The target is an ABM domain-containing protein from Gammaproteobacteria.

Target sequence: MYGFILHAHTRPERAEAFEQLFRAYVEPSRAEPGCVQYHMLRDAADPSQFIFFEVWASREAFAEHTALPHMRAFSERRMDYLQRDFEIREIEMLSA

Starting minibinder sequence: SNKFAGVDYKNMSKEERKELVEEIKEDFLEKIEEWEEKVENGEKVSLKEVNEQTEEYLKLVKDVGGASKFADEATQEMGAAYMPLYLLIKR

Folding the sequences together gives this model.
């Protein structure tokens, strides 16, 4: 299992575009064979701050996800959306 | 490569770029439909080829349209169309 919390610090003027893009990816990402948990969250007080809670069957399963063409294309231009790069904290699942 | 290789978009107006982005998107969506039809008919479809062309089209949309709303919308629509095909091939 490979689980993490990812913080996406979007530029305020790009937050809506980021949200629309990644909302479209939630269900397809959950359908990937290696996806165990996938939740897209927004800070309740700051609509420009997003959080992704993800658990993948392995680091390799996550690597396959990030290597998909739409993820690679996003990654190339990600700073068009972000104030600073993603912050990732690895976590352990202690409950279902 | 695709049929848009060699198009000089750098001197295009914003409206011309918007029209080009729409053409790129529609051509890609047609390719997705063609690939889906092949899979549904039992024909072999190369995931490697699908992924390479998808990445090429998505990067081109961003190169032509930049951080514009029309490029964002095209990108979202194209990615959303790609994912069901990917899952269909992988199953």
């Amino acid at each position: 299992m490979y689980g993490f919390i990812l913080h996406a610090h979007t530029r305020p003027e790009r937050a809506e575009a980021f949200e629309q893009l990644f909302r479209a990816y939630v269900e397809p990402s959950r359908a990937e064979p290696g996806c165990v948990q996938y939740h897209m969250l927004r800070d309740a007080a700051d609509p420009s701050q997003f959080i992704f809670f993800e658990v993948w069957a392995s680091r390799e399963a996550f690597a396959e996800h990030t290597a998909l063409p739409h993820m690679r294309a996003f990654s190339e231009r990600r700073m068009d959306y972000l104030q600073r790069d993603f912050e990732i904290r690895e976590i352990e699942m202690l409950s279902a | 490569s695709n049929k848009f290789a060699g198009v000089d978009y750098k001197n295009m107006s914003k409206e011309e770029r918007k029209e080009l982005v729409e053409e790129i998107k529609e051509d890609f969506l047609e390719k997705i439909e063609e690939w889906e039809e092949k899979v549904e008919n039992g024909e072999k479809v190369s995931l490697k080829e699908v992924n390479e062309q998808t990445e090429e089209y998505l990067k081109l949309v961003k190169d032509v349209g930049g951080a514009s709303k029309f490029a964002d919308e095209a990108t979202q629509e194209m990615g959303a169309a790609y994912m069901p095909l990917y899952l269909l091939i992988k199953r």

All structures and changes in binding described here were predicted by computation, and none was measured.

The first design changed A to L at position 80, in the binder's third helix, and was expected to bind about as well as the starting sequence. Alanine had only grazed target Y25, whereas leucine lay against both A24 and Y25. Elsewhere, binder D72 lost contact with target A17. The added hydrophobic contact brought no net benefit, and the starting sequence remained the working design.

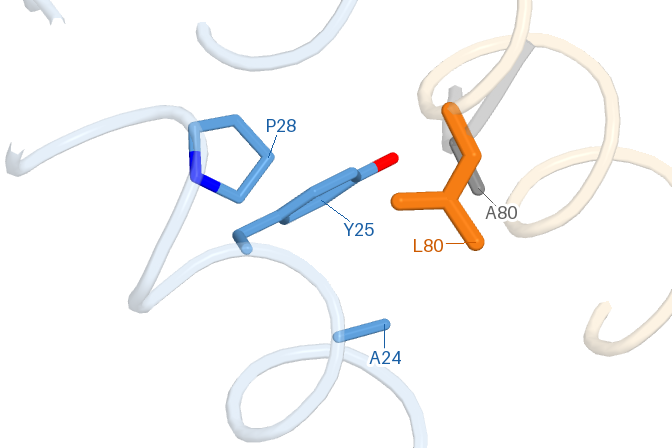
A to L at position 80, with the old side chain in gray, the new one in orange and target A24, Y25 and P28 in blue. In every panel, a dashed line is a polar contact in that particular model; some don't hold up in repeat predictions, and the text doesn't count them.

Mutating K to N at position 59 in the second helix, together with Q to I at position 76 in the third, was computed to be favorable. Asparagine gave up the lysine's salt bridge with target E76 and only brushed the surface. Isoleucine kept the glutamine's contacts with target Q20 and L21 and added A24. A nonpolar side chain plausibly suited that leucine and alanine, although neither mutation was tested alone. This became the working design.

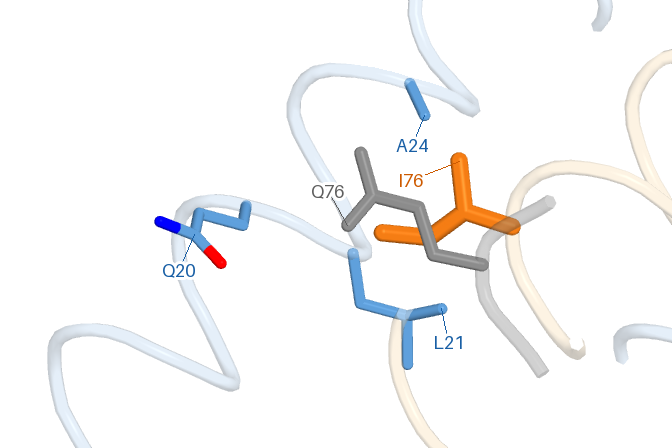
Q to I at position 76, beside target Q20, L21 and A24.

The next design combined A to Q at position 67, in a binder loop, with Y to R at position 82, in the third helix. It was expected to be a much weaker binder and was set aside. Glutamine reached target R14 and D80, but arginine kept only P69 of the tyrosine's partners, losing H70. Binder M83 also lost target L68. Replacing an aromatic ring with a charge may have outweighed any gain in the loop.

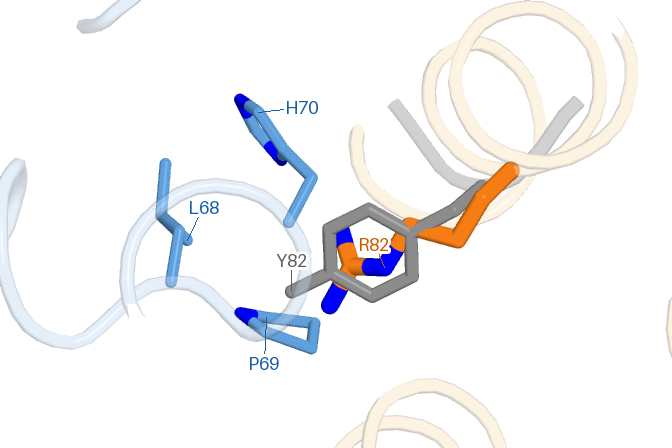
Y to R at position 82, near target L68, P69 and H70.

E to R at position 55 in the second helix, with A to S at position 67, was computed to be unfavorable and was not kept. Glutamate had formed a salt bridge with target R72. Arginine paired with target E76 instead, but put its positive charge close to R72, a possible source of repulsion. Serine, like alanine, scarcely reached target R14.

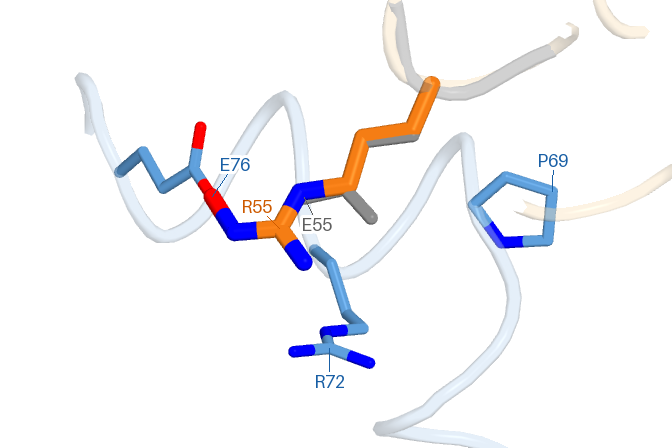
E to R at position 55, with target P69, R72 and E76.

A design carrying N to Q at position 51 and E to A at position 55, both in the second helix, was expected to be a far weaker binder. Both original residues had rested against target P69, and the glutamate had also engaged R72. The mutant could not be placed reliably on the target, so its contacts offered no explanation. The working design stood.

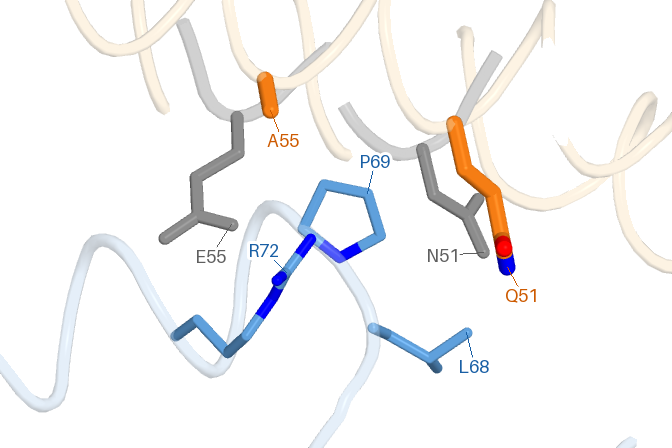
N to Q at position 51 and E to A at position 55, shown with target L68, P69 and R72.

The pairing of N to T at position 59 with L to V at position 87 was computed to be unfavorable and was dropped. Threonine gained a hydrogen bond to target E76. In the third helix, however, the shorter valine no longer held the leucine's contact with target A31, which suggested that reach mattered there.

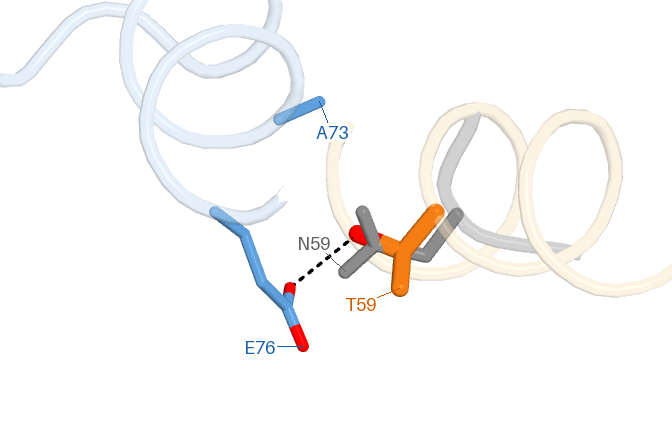
N to T at position 59, next to target A73 and E76.

Predicted binding hardly moved with K to N at position 62, in the second helix, and K to M at position 90, near the binder's C terminus. Like lysine, N62 lay against target R77 and hydrogen bonded to it, while neither residue at position 90 made a lasting contact. The working design was unchanged.

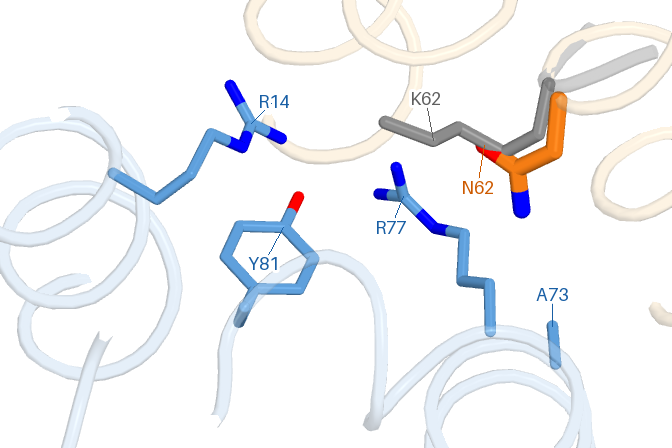
K to N at position 62, among target R14, A73, R77 and Y81.

K to Q at position 31, in the binder's first helix, was computed to be neutral and was not adopted. Neither side chain engaged the target consistently, so removing the charge had little to act on.

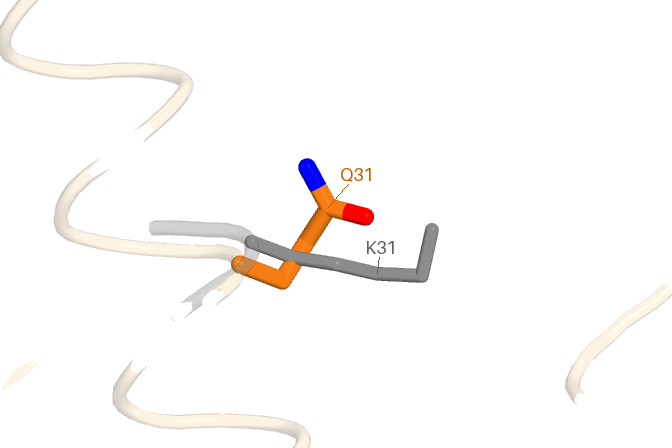
K to Q at position 31, with no target residue close enough to be drawn.

The next design changed E to L at position 55 and N back to K at position 59, and was expected to bind about as well as the working design. Leucine lost the salt bridge with target R72 but kept touching P69 and R72 and added A73. Lysine restored the salt bridge with target E76. The mutations may each have been neutral or may have offset one another, and the pair was not retained.

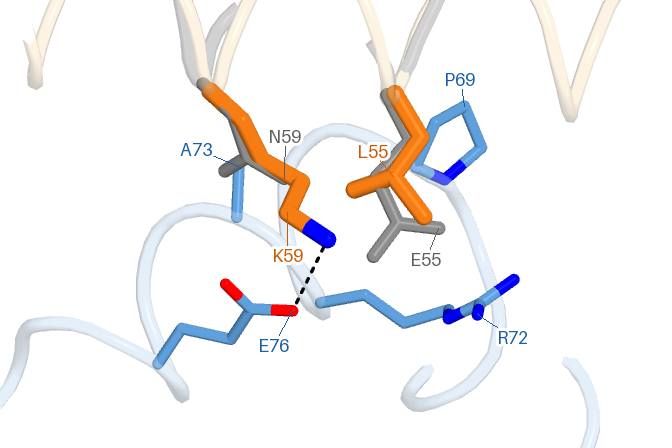
E to L at position 55 and N to K at position 59, facing target P69, R72, A73 and E76.

With A to H at position 67 as its only mutation, the following design was expected to be a stronger binder. Alanine had hardly reached target R14, whereas histidine settled against both R14 and D80. Its ring offered more surface and could donate or accept hydrogen bonds, which probably suited these oppositely charged residues. This became the working design.

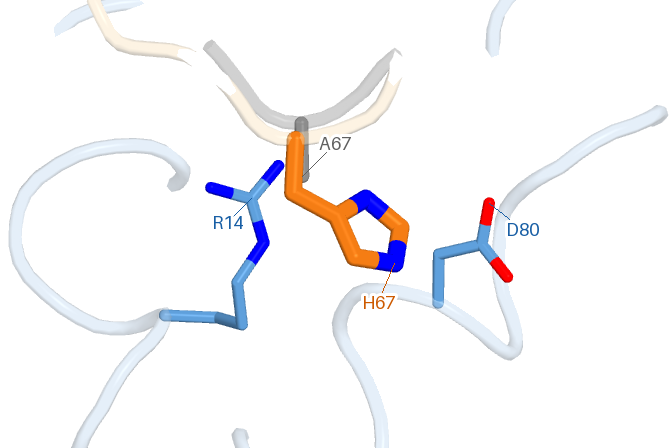
A to H at position 67, beside target R14 and D80.

T to L at position 75, in the third helix, was computed to be highly unfavorable and was discarded. Threonine had lightly touched target L21 and Y25, and leucine merely grazed Y25. Binder K62 also shifted its contacts, losing a hydrogen bond to target Y81 and gaining one to the backbone of A73. The larger side chain may have disturbed how the helices sat, although the contacts did not explain so large an effect.

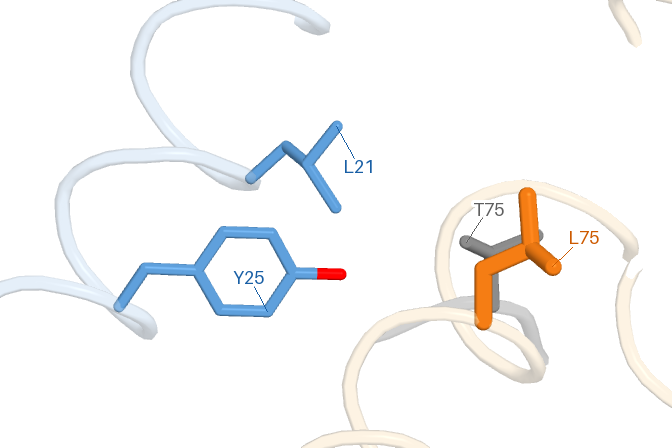
T to L at position 75, near target L21 and Y25.

Combining N to A at position 51 with I to L at position 76 gave a design expected to be a much weaker binder, and it too was discarded. Alanine lost most of the asparagine's contact with target P69, while leucine touched L21 and A24 in place of Q20 and L21. A new salt bridge between binder K90 and target E64 did not compensate. Either mutation could have been responsible.

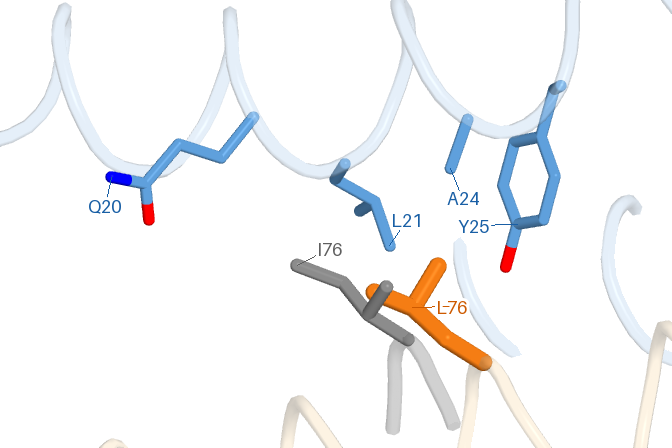
I to L at position 76, with target Q20, L21, A24 and Y25.

N to S at position 2 left predicted binding essentially unchanged. This position, in the loop at the binder's N terminus, had no stable contact with the target before or after, and the working design stayed as it was.

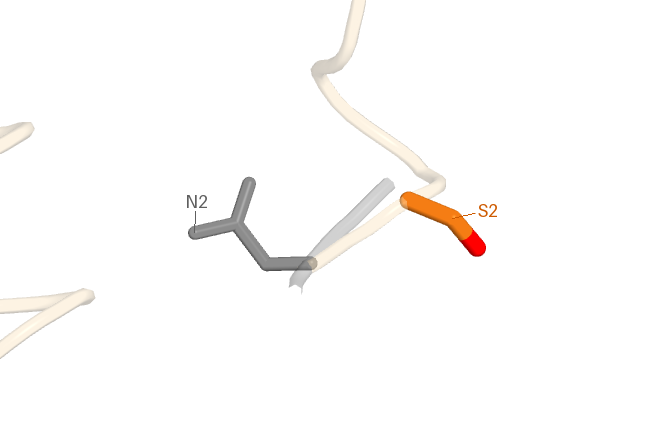
N to S at position 2, with no target residue near enough to show.

L to E at position 58 in the second helix, together with Y to A at position 82, was computed to be strongly unfavorable. The leucine had covered target H70 and A73, and the tyrosine P69 and H70. Afterward the binder adopted a different pose, with glutamate touching P69 and alanine disengaged. Removing both large side chains from around H70 probably undermined the original fit, and the design was not kept.

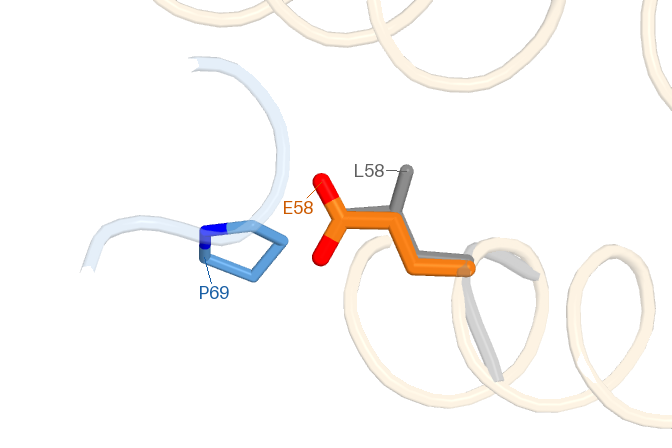
L to E at position 58, near target P69, with the old binder laid onto the new pose.

The next design joined E to L at position 55 with K to M at position 62 and was expected to be a stronger binder. Leucine again spanned target P69, R72 and A73. Methionine lay against A73 and R77, giving up the lysine's hydrogen bond to Y81 but removing a positive charge near R14. Binder L58 gained contact with target P69 and binder N59 hydrogen bonded to R77, while binder D72 lost its salt bridge with R14. Broader nonpolar coverage around A73 plausibly helped, though neither mutation was isolated. This became the working design.

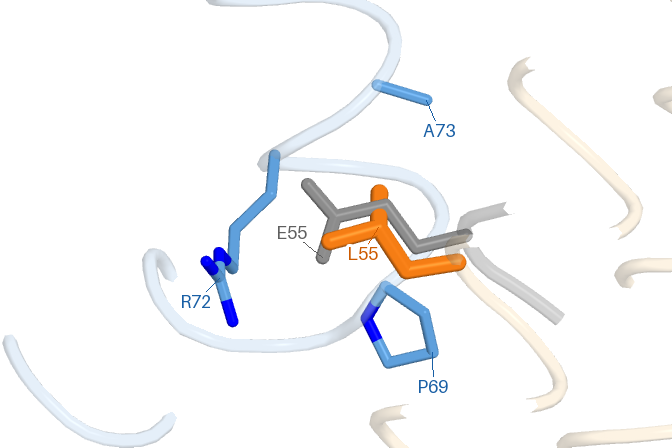
E to L at position 55, facing target P69, R72 and A73.

Changing L to V at position 55 and M to V at position 83, in the third helix, was computed to be very unfavorable. V55 kept target P69 but lost R72 and A73, and V83 kept P28 but lost H70. Valine was hydrophobic but apparently too short to bridge these surfaces, and the longer residues were retained.

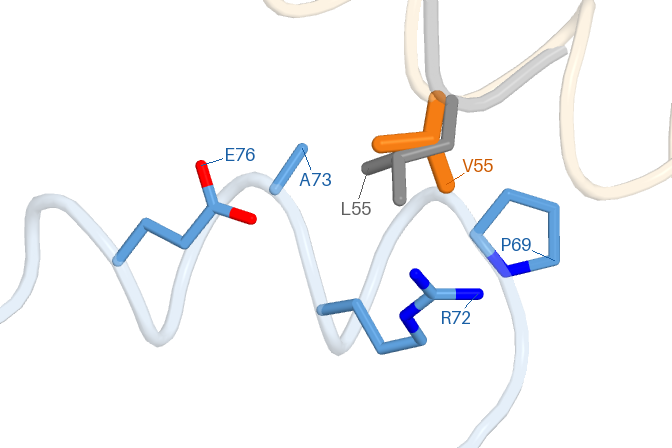
L to V at position 55, with target P69, R72, A73 and E76.

A design with Y to H at position 86, in the third helix, was expected to be a weaker binder. Both rings touched target L68, but binder M83 traded its contact with target H70 for one with L68. The smaller, more polar histidine was probably a poorer partner for leucine, and tyrosine stayed.

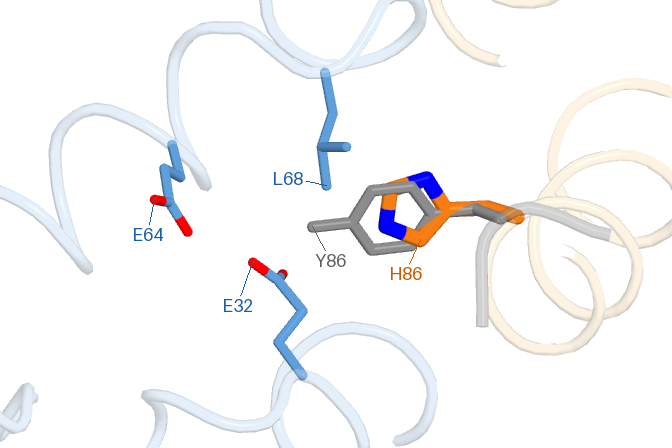
Y to H at position 86, near target E32, E64 and L68.

D to Q at position 63 in the second helix, combined with T to L at position 75, was computed to be highly unfavorable. Neutral glutamine lost the aspartate's salt bridge with target R77, and binder N59 lost its hydrogen bonding to the same residue. L75 only skimmed target L21 and Y25. Because that mutation had already been very unfavorable alone, the cost of changing position 63 remained uncertain. Neither was kept.

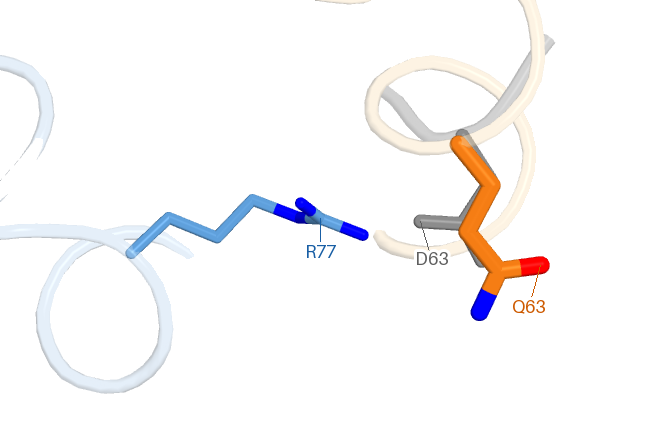
D to Q at position 63, beside target R77.

The best design was therefore the one carrying E to L at position 55, K to N at position 59, K to M at position 62, A to H at position 67 and Q to I at position 76. It was expected to be a much stronger binder than the starting sequence, and its interface was modelled with confidence.

Final sequence: SNKFAGVDYKNMSKEERKELVEEIKEDFLEKIEEWEEKVENGEKVSLKEVNEQTLEYLNLVMDVGGHSKFADEATIEMGAAYMPLYLLIKR

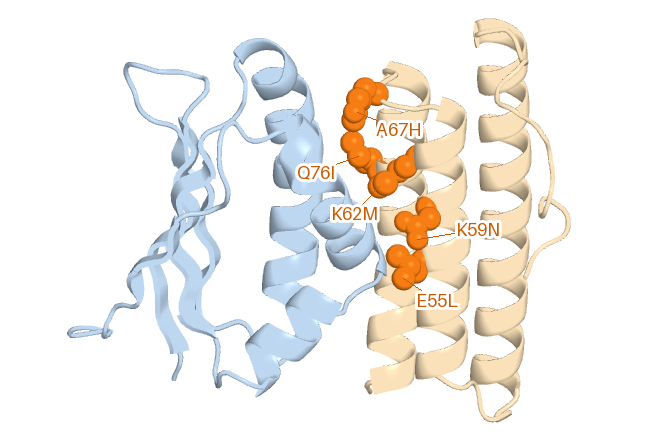
The final complex, with the target in pale blue, the binder in pale orange and the side chains that differ from the start as orange spheres.

Against this target, the predictions favored long nonpolar side chains at binder positions 55, 58 and 62, covering the stretch from target P69 to R77, with binder N51 and T54 also against P69. On the third helix they favored isoleucine at 76 against target L21 and A24, tyrosines at 82 and 86 around L68, methionine at 83 between P28 and H70, and leucine at 87 reaching A31. Polar residues served the charged sites: binder N59 and D63 met target R77, and binder H67 hydrogen bonded to R14 and D80 in the final model. That histidine was the only mutation computed to be favorable on its own.

The clearest things to avoid were leucine at binder position 75 and histidine at 86. With less certainty, since the mutations came in pairs, the predictions also disfavored changing N51, shortening the side chains at 55, 82, 83 or 87, and introducing arginine at 55 or 82 or glutamate at 58.